Substitutions in an antibody Fv directed at the thioesterase PaaI

The Fv covered a highly charged surface of the acyl-coenzyme A thioesterase PaaI from Actinomycetes, formed by a helix near the N terminus and the neighbouring β-strands. All structures and binding outcomes described here were computed, not measured.

Target sequence: MTETPQSSSGQSRDEILARLEEIYANDPAVREHGVTLGEVAEGRVVLHREVTADMVNSHEICHGGFLFHLADSALAYCVATFGAAPVTRRAEITYVAPARLGAHLVATARQSVEFGRDRMIEVGIEADGQLVAWFTGHSTSPRVHA

Starting Fv: VH: QVQLQQSRAELARPGASVKMSCKASGYTFTTYFLQWVKQRPGQALEWIGYIDTEDGDTKNNQKFKDKATLTADKSSSTAYMQLSSLTSDDSAVYYCARRYSGLAYWGQGTTLTVSS VL: DIVLTQSPAILSVTPGDSVSLSCRASQSVRKGLHWYQQRSHESPRLLITYAKTLASGIPSRFSGNGSGTDFTLNINSVETEDFGMYFCQQHSPFSSTFGGGTKLEIK

Computed backbone of the complex, before any changes:
Amino acid sequence: MTETPQSSSGQSRDEILARLEEIYANDPAVREHGVTLGEVAEGRVVLHREVTADMVNSHEICHGGFLFHLADSALAYCVATFGAAPVTRRAEITYVAPARLGAHLVATARQSVEFGRDRMIEVGIEADGQLVAWFTGHSTSPRVHA
Amino acid sequence: QVQLQQSRAELARPGASVKMSCKASGYTFTTYFLQWVKQRPGQALEWIGYIDTEDGDTKNNQKFKDKATLTADKSSSTAYMQLSSLTSDDSAVYYCARRYSGLAYWGQGTTLTVSS
Amino acid sequence: DIVLTQSPAILSVTPGDSVSLSCRASQSVRKGLHWYQQRSHESPRLLITYAKTLASGIPSRFSGNGSGTDFTLNINSVETEDFGMYFCQQHSPFSSTFGGGTKLEIK
């Protein structure tokens, strides 16, 4: 028997998914740009996007701004798995390899560190299974009356 | 090129157990849960449950709680389902499937026949 | 548990006809409803996610609409490869369920 991983909040995966689907339904900045919600767990989320013709340059390579948008969205949804409201304070992205027209982008966000109201979120983006970008973001959750 | 390759058809007697497999390729195995679905001949699809391939956590349909046990082996990128205490009602095709929004990728199915 | 009721159970049509398939949920699933096609002797194939979004590679003659409890899959100008079974599926916090299916068959 292997030990079941411990959730810090005690919430089920289905409860997390329901919360994120509600957020997604009210999130045109993500939904209207062809981003879809994949697997969810506390502190881990997957988002998808397909590289379409309006995202690429003349060499049919996806513009880095779209990869940044996908990664930042994944950070926000990852923070939401804890029931927290995300505000991105700082982020950086390394573009590892080109993502080409028609590629299926998969962004996997994971929390690496939490301290107070702050969280460090790492996001890897794969295109058809190959890493194309790595993103690190610092998120903070606002106070009730901040 | 995502592929889910399922194990071969099984023939079993009532009361036995069987363990079938679903080998994944073409993607990072731990990124996606694997889902299992039952379909008896001429009947609807029935959700059995899923396994989080990263940590081994599972969720089963209540109907299958004591029937199906889901496991995964990261090193071989393979998920398993064990069905216990077989009856003729367990004769069906069993699918594994992977999400991409909905269940976008399906195995070819494993047919189980339970007969005396 | 959420029950999905599909109607009609059987729909007999001629290629070129336009059809609508219904899926009704026993309680609101918002837009968390997906549609699948299954041809004879094949695995299911995802058609529509979240009520109305076409899956990758699905022809535009397929479309979906609805939210809450009432959902529709539309097929404009049915082609011969479209005959087979159609299933709806929903998520919930506690379970996932499929509808009973609609068989689309040649008249």
């Amino acid at each position: 028997m292997t030990e079941t991983p411990q959730s810090s909040s005690g919430q089920s995966r289905d409860e997390i998914l329901a919360r994120l689907e509600e957020i997604y339904a009210n999130d045109p900045a993500v939904r209207e740009h062809g981003v879809t919600l994949g697997e969810v767990a506390e502190g881990r989320v997957v988002l998808h996007r397909e590289v379409t013709a309006d995202m690429v340059n003349s060499h049919e390579i996806c513009h880095g701004g779209f990869l940044f948008h996908l990664a930042d969205s994944a950070l926000a949804y990852c923070v939401a798995t804890f029931g927290a409201a995300p505000v991105t304070r700082r982020a950086e992205i390394t573009y590892v390899a080109p993502a080409r027209l028609g590629a299926h982008l998969v962004a996997t966000a994971r929390q690496s560190v939490e301290f107070g109201r702050d969280r460090m979120i790492e996001v890897g983006i794969e295109a058809d299974g190959q890493l194309v970008a790595w993103f690190t973001g610092h998120s903070t959750s606002p106070r009730v009356h901040a | 090129q995502v592929q889910l390759q399922q194990s071969r058809a099984e023939l079993a007697r009532p009361g036995a157990s069987v363990k079938m497999s679903c080998k994944a390729s073409g993607y990072t195995f731990t990124t996606y849960f694997l889902q299992w679905v039952k379909q008896r001949p001429g009947q609807a699809l029935e959700w059995i449950g899923y396994i989080d391939t990263e940590d081994g956590d599972t969720k089963n349909n209540q109907k299958f709680k004591d029937k199906a046990t889901l496991t995964a082996d990261k090193s071989s990128s393979t998920a398993y389902m064990q069905l216990s205490s077989l009856t003729s009602d367990d004769s069906a095709v069993y699918y594994c499937a992977r999400r991409y929004s909905g269940l976008a990728y399906w195995g070819q199915g494993t047919t189980l026949t339970v007969s005396s | 548990d959420i029950v999905l009721t599909q109607s009609p159970a059987i729909l007999s049509v001629t290629p070129g006809d336009s059809v609508s398939l219904s899926c009704r949920a026993s309680q609101s699933v918002r837009k968390g409803l997906h549609w699948y096609q299954q041809r004879s002797h094949e695995s299911p194939r995802l058609l529509i996610t979240y009520a109305k979004t076409l899956a990758s590679g699905i022809p535009s003659r397929f479309s979906g609409n609805g939210s809450g409890t009432d959902f529709t899959l539309n097929i404009n100008s049915v082609e011969t490869e479209d005959f087979g079974m159609y299933f709806c599926q929903q998520h919930s916090p506690f379970s996932s369920t499929f509808g009973g299916g609609t068989k689309l068959e040649i008249k």

Residues are numbered sequentially along each chain. Antibody residues are prefixed VH or VL, and unprefixed residues belong to the target. In the starting model, acidic side chains of CDR-H2 paired with Arg13, Arg44 and Arg110, while CDR-H1 lay across Glu39, Val46 and His48. VL met the helix at Asp14, Glu21 and Glu22. Each step applied script-chosen substitutions to the current lead, the best design up to that point, and was compared with it.

1. The predicted effect of VL Arg30Lys + VL Gly32Ser was stronger binding. In CDR-L1, lysine kept the arginine's salt bridge to Glu22, and serine made a hydrogen bond to Glu21 where glycine had held no lasting contact. VH Phe33 also began to pack against Arg13. The added donor beside a carboxylate was a plausible source of the gain, although neither substitution was tested alone. This variant became the current lead.

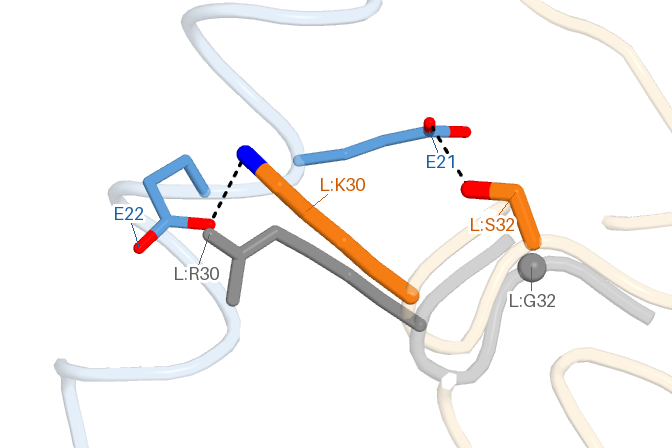
VL Arg30Lys + VL Gly32Ser beside Glu21 and Glu22, with old side chains in gray, new ones in orange and target residues in blue. Dashes in these pictures mark polar contacts in a single prediction; some don't hold up in repeat predictions, and the text doesn't count them.

2. The VH Phe33Leu + VH Asp57Asn + VH Tyr100Lys variant was predicted to bind far worse. It could not be placed reliably on the target, so its contacts were unknown. In the current lead, VH Phe33 had rested against Arg13 and Glu39, VH Asp57 had paired with Arg13, and VH Tyr100 had lain against His48. Two aromatic rings and a negative charge were removed together, and their contributions could not be separated.

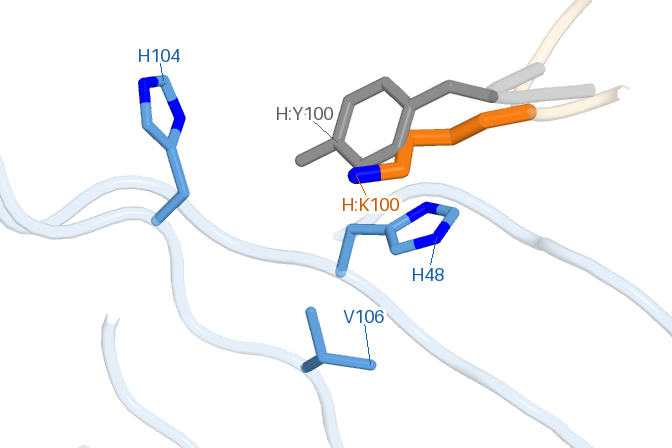
VH Tyr100Lys superimposed on the earlier pose, with His48, His104 and Val106.

3. VH Asp52Glu + VL Pro93Ile was classified by prediction as strongly affinity-reducing. No dependable binding orientation emerged. VH Asp52 had formed salt bridges to both Arg13 and Arg44, and VL Pro93 in CDR-L3 had packed against Asp14, Glu15 and Ala18. Glutamate retains the charge but adds a methylene, which may have fitted poorly between the arginines. The branched isoleucine may equally have crowded the helix.

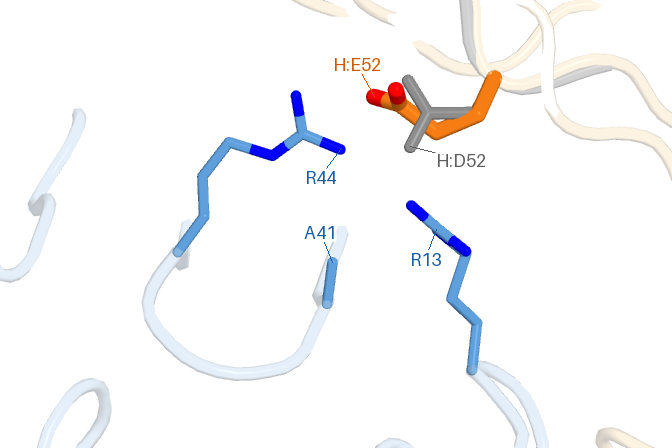
VH Asp52Glu superimposed on the earlier pose, with Arg13, Ala41 and Arg44.

4. Modelled binding by the VH Thr30Ile + VH Asp57Gly variant surpassed that of the current lead. VH position 30 remained peripheral, with isoleucine only grazing Arg44 and Arg110. Glycine gave up the aspartate's packing and salt bridge with Arg13, but VH Tyr50 now packed against that arginine, and VH Asp55 gained a salt bridge to Arg44. A more flexible CDR-H2 may have let these neighbours settle more favourably. Both substitutions were carried forward.

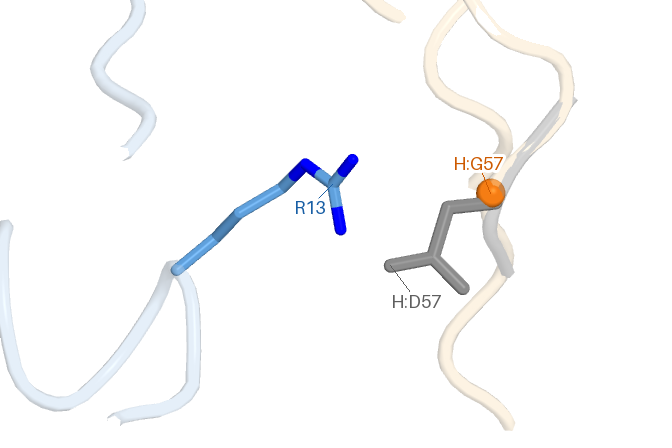
VH Asp57Gly beside Arg13.

5. The expected effect of VH Tyr32Thr + VH Asp52Gln + VL Pro93Leu was much weaker binding. The complex was too uncertain for new contacts to be assigned. VH Tyr32 had packed against Glu39 and His48 and hydrogen-bonded to the latter, a reach that threonine probably lacked. Glutamine removed the charge that had paired with Arg13 and Arg44, and leucine replaced a proline resting on Glu15. Any of these changes could have contributed.

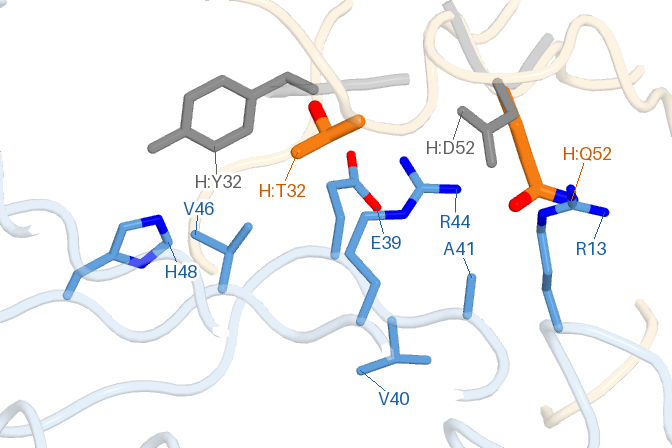
VH Tyr32Thr + VH Asp52Gln superimposed on the earlier pose, with target residues including Arg13, Glu39, Arg44 and His48.

6. The VH Ile30Glu + VL Lys30Glu variant was computed to bind far worse. It adopted no reliable pose. VH Ile30 had only brushed Arg44 and Arg110, whereas VL Lys30 had formed a salt bridge with Glu22. Charge reversal in VL was therefore the likelier cause, since it would have set a carboxylate against an acidic stretch of the helix.

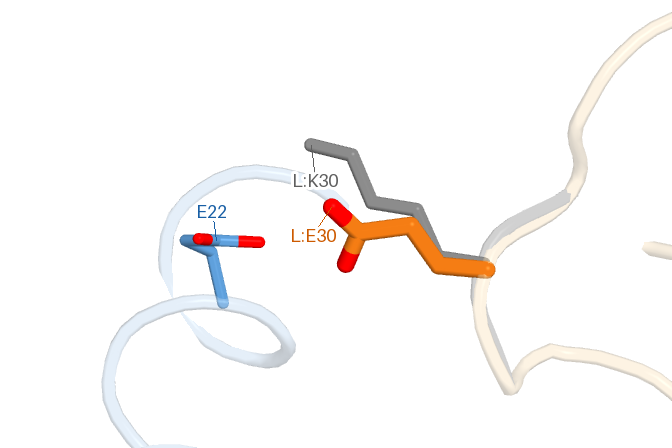
VL Lys30Glu superimposed on the earlier pose, with Glu22.

7. VH Thr31Val + VH Tyr32Phe + VH Glu54Gly was classed as sharply reducing predicted affinity. Its placement on the target was unresolved. VH Thr31 had packed against Val46, VH Tyr32 had hydrogen-bonded to His48, and VH Glu54 had paired with Arg44 and Arg110. The CDR-H1 substitutions roughly preserved shape while deleting hydroxyls, and glycine deleted a carboxylate, suggesting that lost polar interactions were responsible.

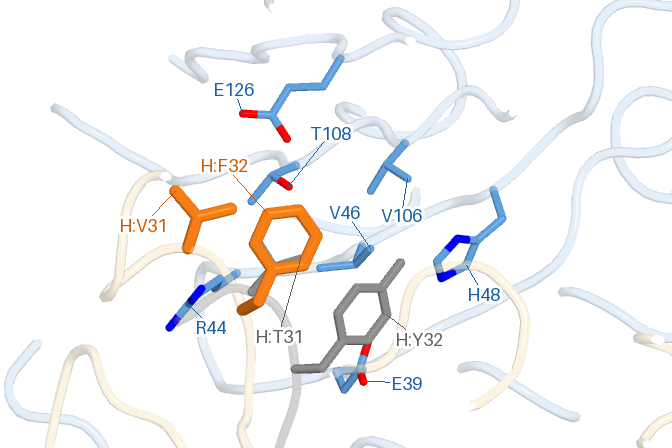
VH Thr31Val + VH Tyr32Phe, with target residues including Glu39, Val46, His48 and Glu126.

8. Predicted binding by the VL Lys30Gly + VL Ser32Gly variant trailed that of the current lead by a wide margin. No trustworthy complex was obtained once the side chains that had engaged Glu22 and Glu21 were gone. The starting Fv had formed an interface with VL Gly32, so loss of the lysine, or added flexibility in CDR-L1, probably contributed.

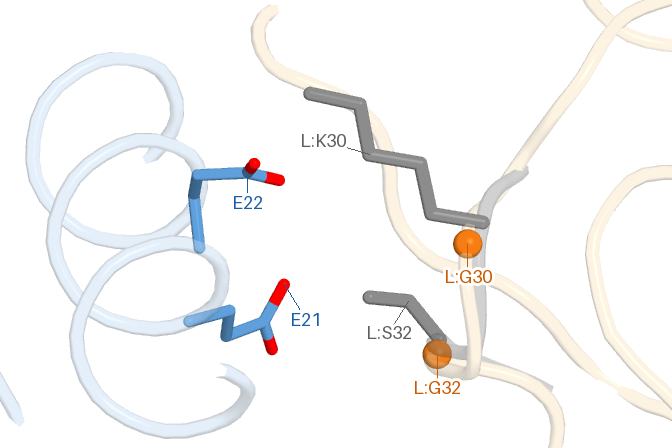
VL Lys30Gly + VL Ser32Gly superimposed on the earlier pose, with Glu21 and Glu22.

9. The computed effect of VH Tyr32Phe + VL Phe94Leu was much weaker binding. The variant's contacts could not be established. VL Phe94 had made only glancing contact with Glu15, whereas VH Tyr32 had packed against Glu39 and His48 and hydrogen-bonded to the histidine. Together with steps 5 and 7, this pointed to a role for the tyrosine hydroxyl, although that residue was never changed alone.

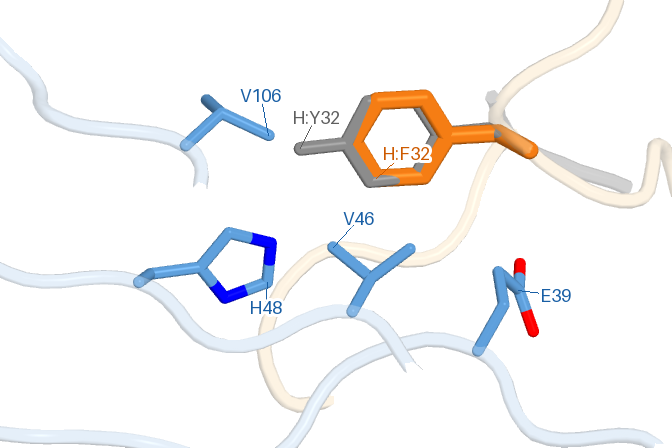
VH Tyr32Phe superimposed on the earlier pose, with Glu39, Val46, His48 and Val106.

10. The VH Ile30Thr + VL Ser96Trp variant was predicted to bind better. Tryptophan, larger than serine and carrying an indole NH, hydrogen-bonded to Asp14 from a CDR-L3 position that had lacked a stable contact. VL Pro93 also gained packing against Asp14, while VH Glu54 lost its salt bridge to Arg44. The restored VH Thr30 made no persistent contact, suggesting that isoleucine had mattered little in step 4. This variant became the current lead.

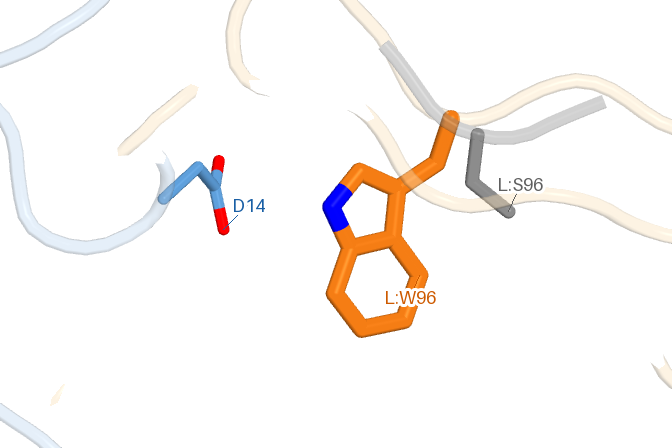
VL Ser96Trp beside Asp14.

11. VH Arg99Asp + VL Ser92Ala was classified computationally as strongly affinity-reducing. No well-defined pose was found. VH Arg99 in CDR-H3 had hydrogen-bonded to the Gly38 backbone and formed a salt bridge with Glu39, while VL Ser92 had scarcely reached Asp14. Aspartate is shorter than arginine and would be repelled by Glu39, making the VH substitution the more probable cause.

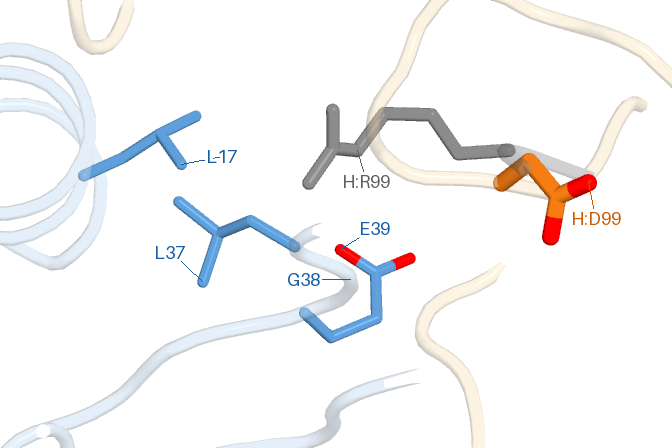
VH Arg99Asp superimposed on the earlier pose, with Leu17, Leu37, Gly38 and Glu39.

12. Modelled binding by the VH Phe33Ile + VH Tyr50Arg + VL Tyr50Ile variant fell below that of the current lead. The Fv shifted on the target. VH Ile33 still packed against Arg13 and Glu39 but lacked the backbone hydrogen bond to Glu39. VL Ile50 lay against Glu21, Tyr24 and Ala25 without the tyrosine's hydrogen bond to Glu21. VH Arg50 turned a marginal contact with Asp14 into a salt bridge, VH Glu54 paired again with Arg44, and VH Thr31 gained a backbone hydrogen bond to Arg13. However, CDR-H1 lost contacts with Val46, His48 and Glu126, and VH Arg99 approached the like-charged Arg13. These costs apparently outweighed the gains.

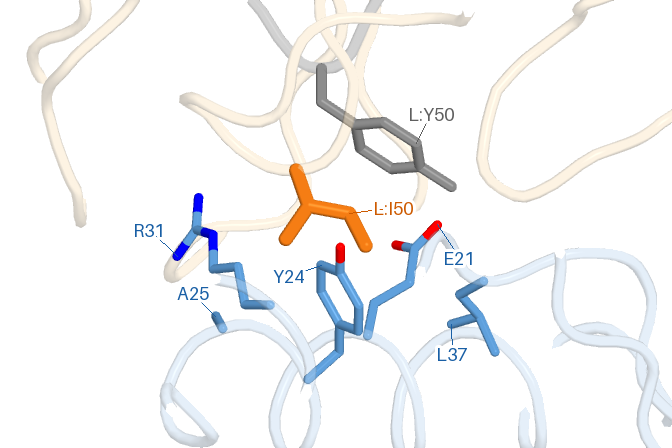
VL Tyr50Ile with Glu21, Tyr24, Ala25, Arg31 and Leu37.

13. The predicted effect of VH Thr31Tyr + VH Gly57Ser was much weaker binding. The Fv could not be positioned with confidence. VH Thr31 had sat against Val46, where a tyrosine ring may have been too bulky. VH Gly57 had only skimmed Thr4 and Arg13, but serine could have restricted the backbone of CDR-H2.

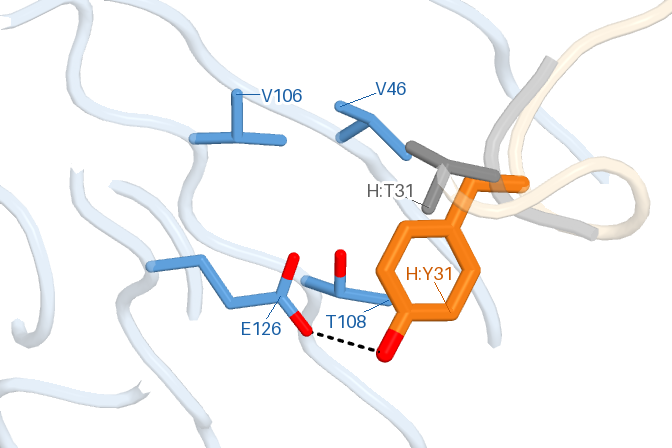
VH Thr31Tyr with Val46, Val106, Thr108 and Glu126.

14. The VH Tyr100Met + VH Ser101Gly + VL Pro93Ser variant was computed to bind better. Methionine preserved packing against His48, so a ring appeared unnecessary there. VH Gly101 gave up faint contacts with Thr36 and Leu37, and VL Ser93 lost the proline's packing against Asp14 and Glu15. VL Trp96 also lost its hydrogen bond to Asp14. The gains lay elsewhere: VH Tyr50 hydrogen-bonded to the backbone of Arg13 and Asp14, and VH Lys59 to Ser12. Contacts at the substituted sites did not explain the improvement, which may have reflected better seating of CDR-H2. All three substitutions were retained.

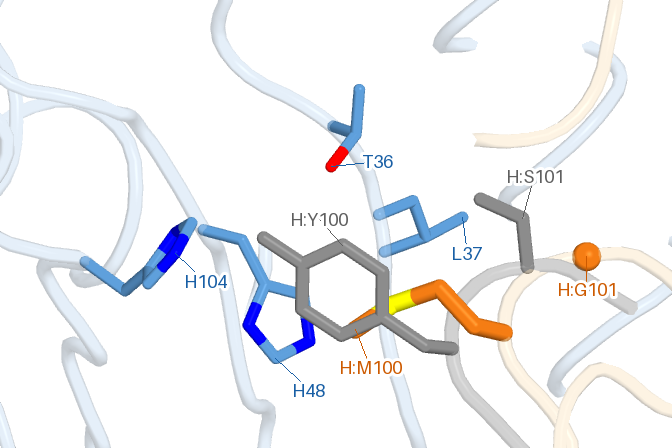
VH Tyr100Met + VH Ser101Gly with Thr36, Leu37, His48 and His104.

15. VH Phe33Tyr + VH Asp55His was classed as greatly reducing predicted affinity. No reliable interface was modelled. VH Phe33 had packed against Arg13 and Glu39, where an added hydroxyl may have lacked room. VH Asp55 had paired with Arg13 and Arg44, and a largely neutral histidine was unlikely to replace those salt bridges.

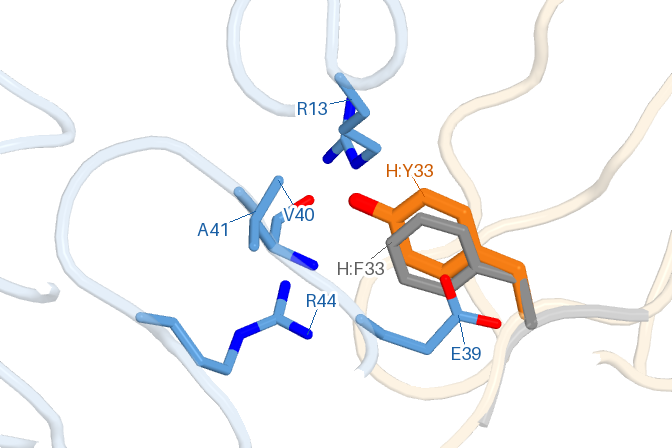
VH Phe33Tyr superimposed on the earlier pose, with Arg13, Glu39, Val40, Ala41 and Arg44.

The best design was that of step 14, which had a confidently modelled interface and was predicted to bind far better than the starting Fv. It carried VH Asp57Gly + VH Tyr100Met + VH Ser101Gly + VL Arg30Lys + VL Gly32Ser + VL Pro93Ser + VL Ser96Trp.

Final Fv: VH: QVQLQQSRAELARPGASVKMSCKASGYTFTTYFLQWVKQRPGQALEWIGYIDTEDGGTKNNQKFKDKATLTADKSSSTAYMQLSSLTSDDSAVYYCARRMGGLAYWGQGTTLTVSS VL: DIVLTQSPAILSVTPGDSVSLSCRASQSVKKSLHWYQQRSHESPRLLITYAKTLASGIPSRFSGNGSGTDFTLNINSVETEDFGMYFCQQHSSFSWTFGGGTKLEIK

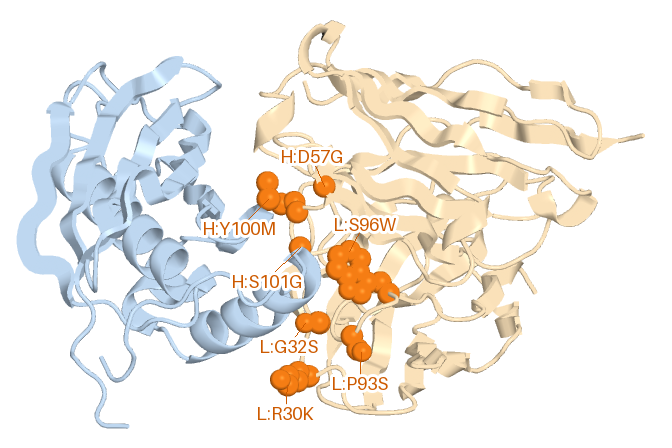
The final complex, with the target in pale blue, the Fv in pale orange and side chains that differ from the start as orange spheres.

Overall, the predictions favoured matching the target's charges patch by patch. The basic cluster of Arg13, Arg44 and Arg110 was met by VH Asp52, VH Glu54 and VH Asp55, with no need for another acid at VH position 57. The acidic Asp14, Glu39 and Glu22 were paired with VH Lys59, VH Arg99 and VL Lys30, respectively. Hydrogen-bonding side chains suited Glu21 (VL Ser32, VL Tyr50 and VL His91) and Glu126 (VH Thr28).

The favoured packing placed a small VH Thr31 on Val46, VH Tyr32 and VH Met100 on His48, and VH Phe33 against Arg13 and Glu39. The aromatic VH Tyr50, VL Phe94 and VL Trp96 gathered around Asp14. Tyrosine remained preferred at VH position 32, although its hydrogen bond was absent from the final model. The predictions argued against reversing or removing the retained paired charges, stripping hydroxyls from contact residues, and enlarging VH positions 31, 33 or 52. Because every step combined substitutions, each of these single-position preferences remained an inference.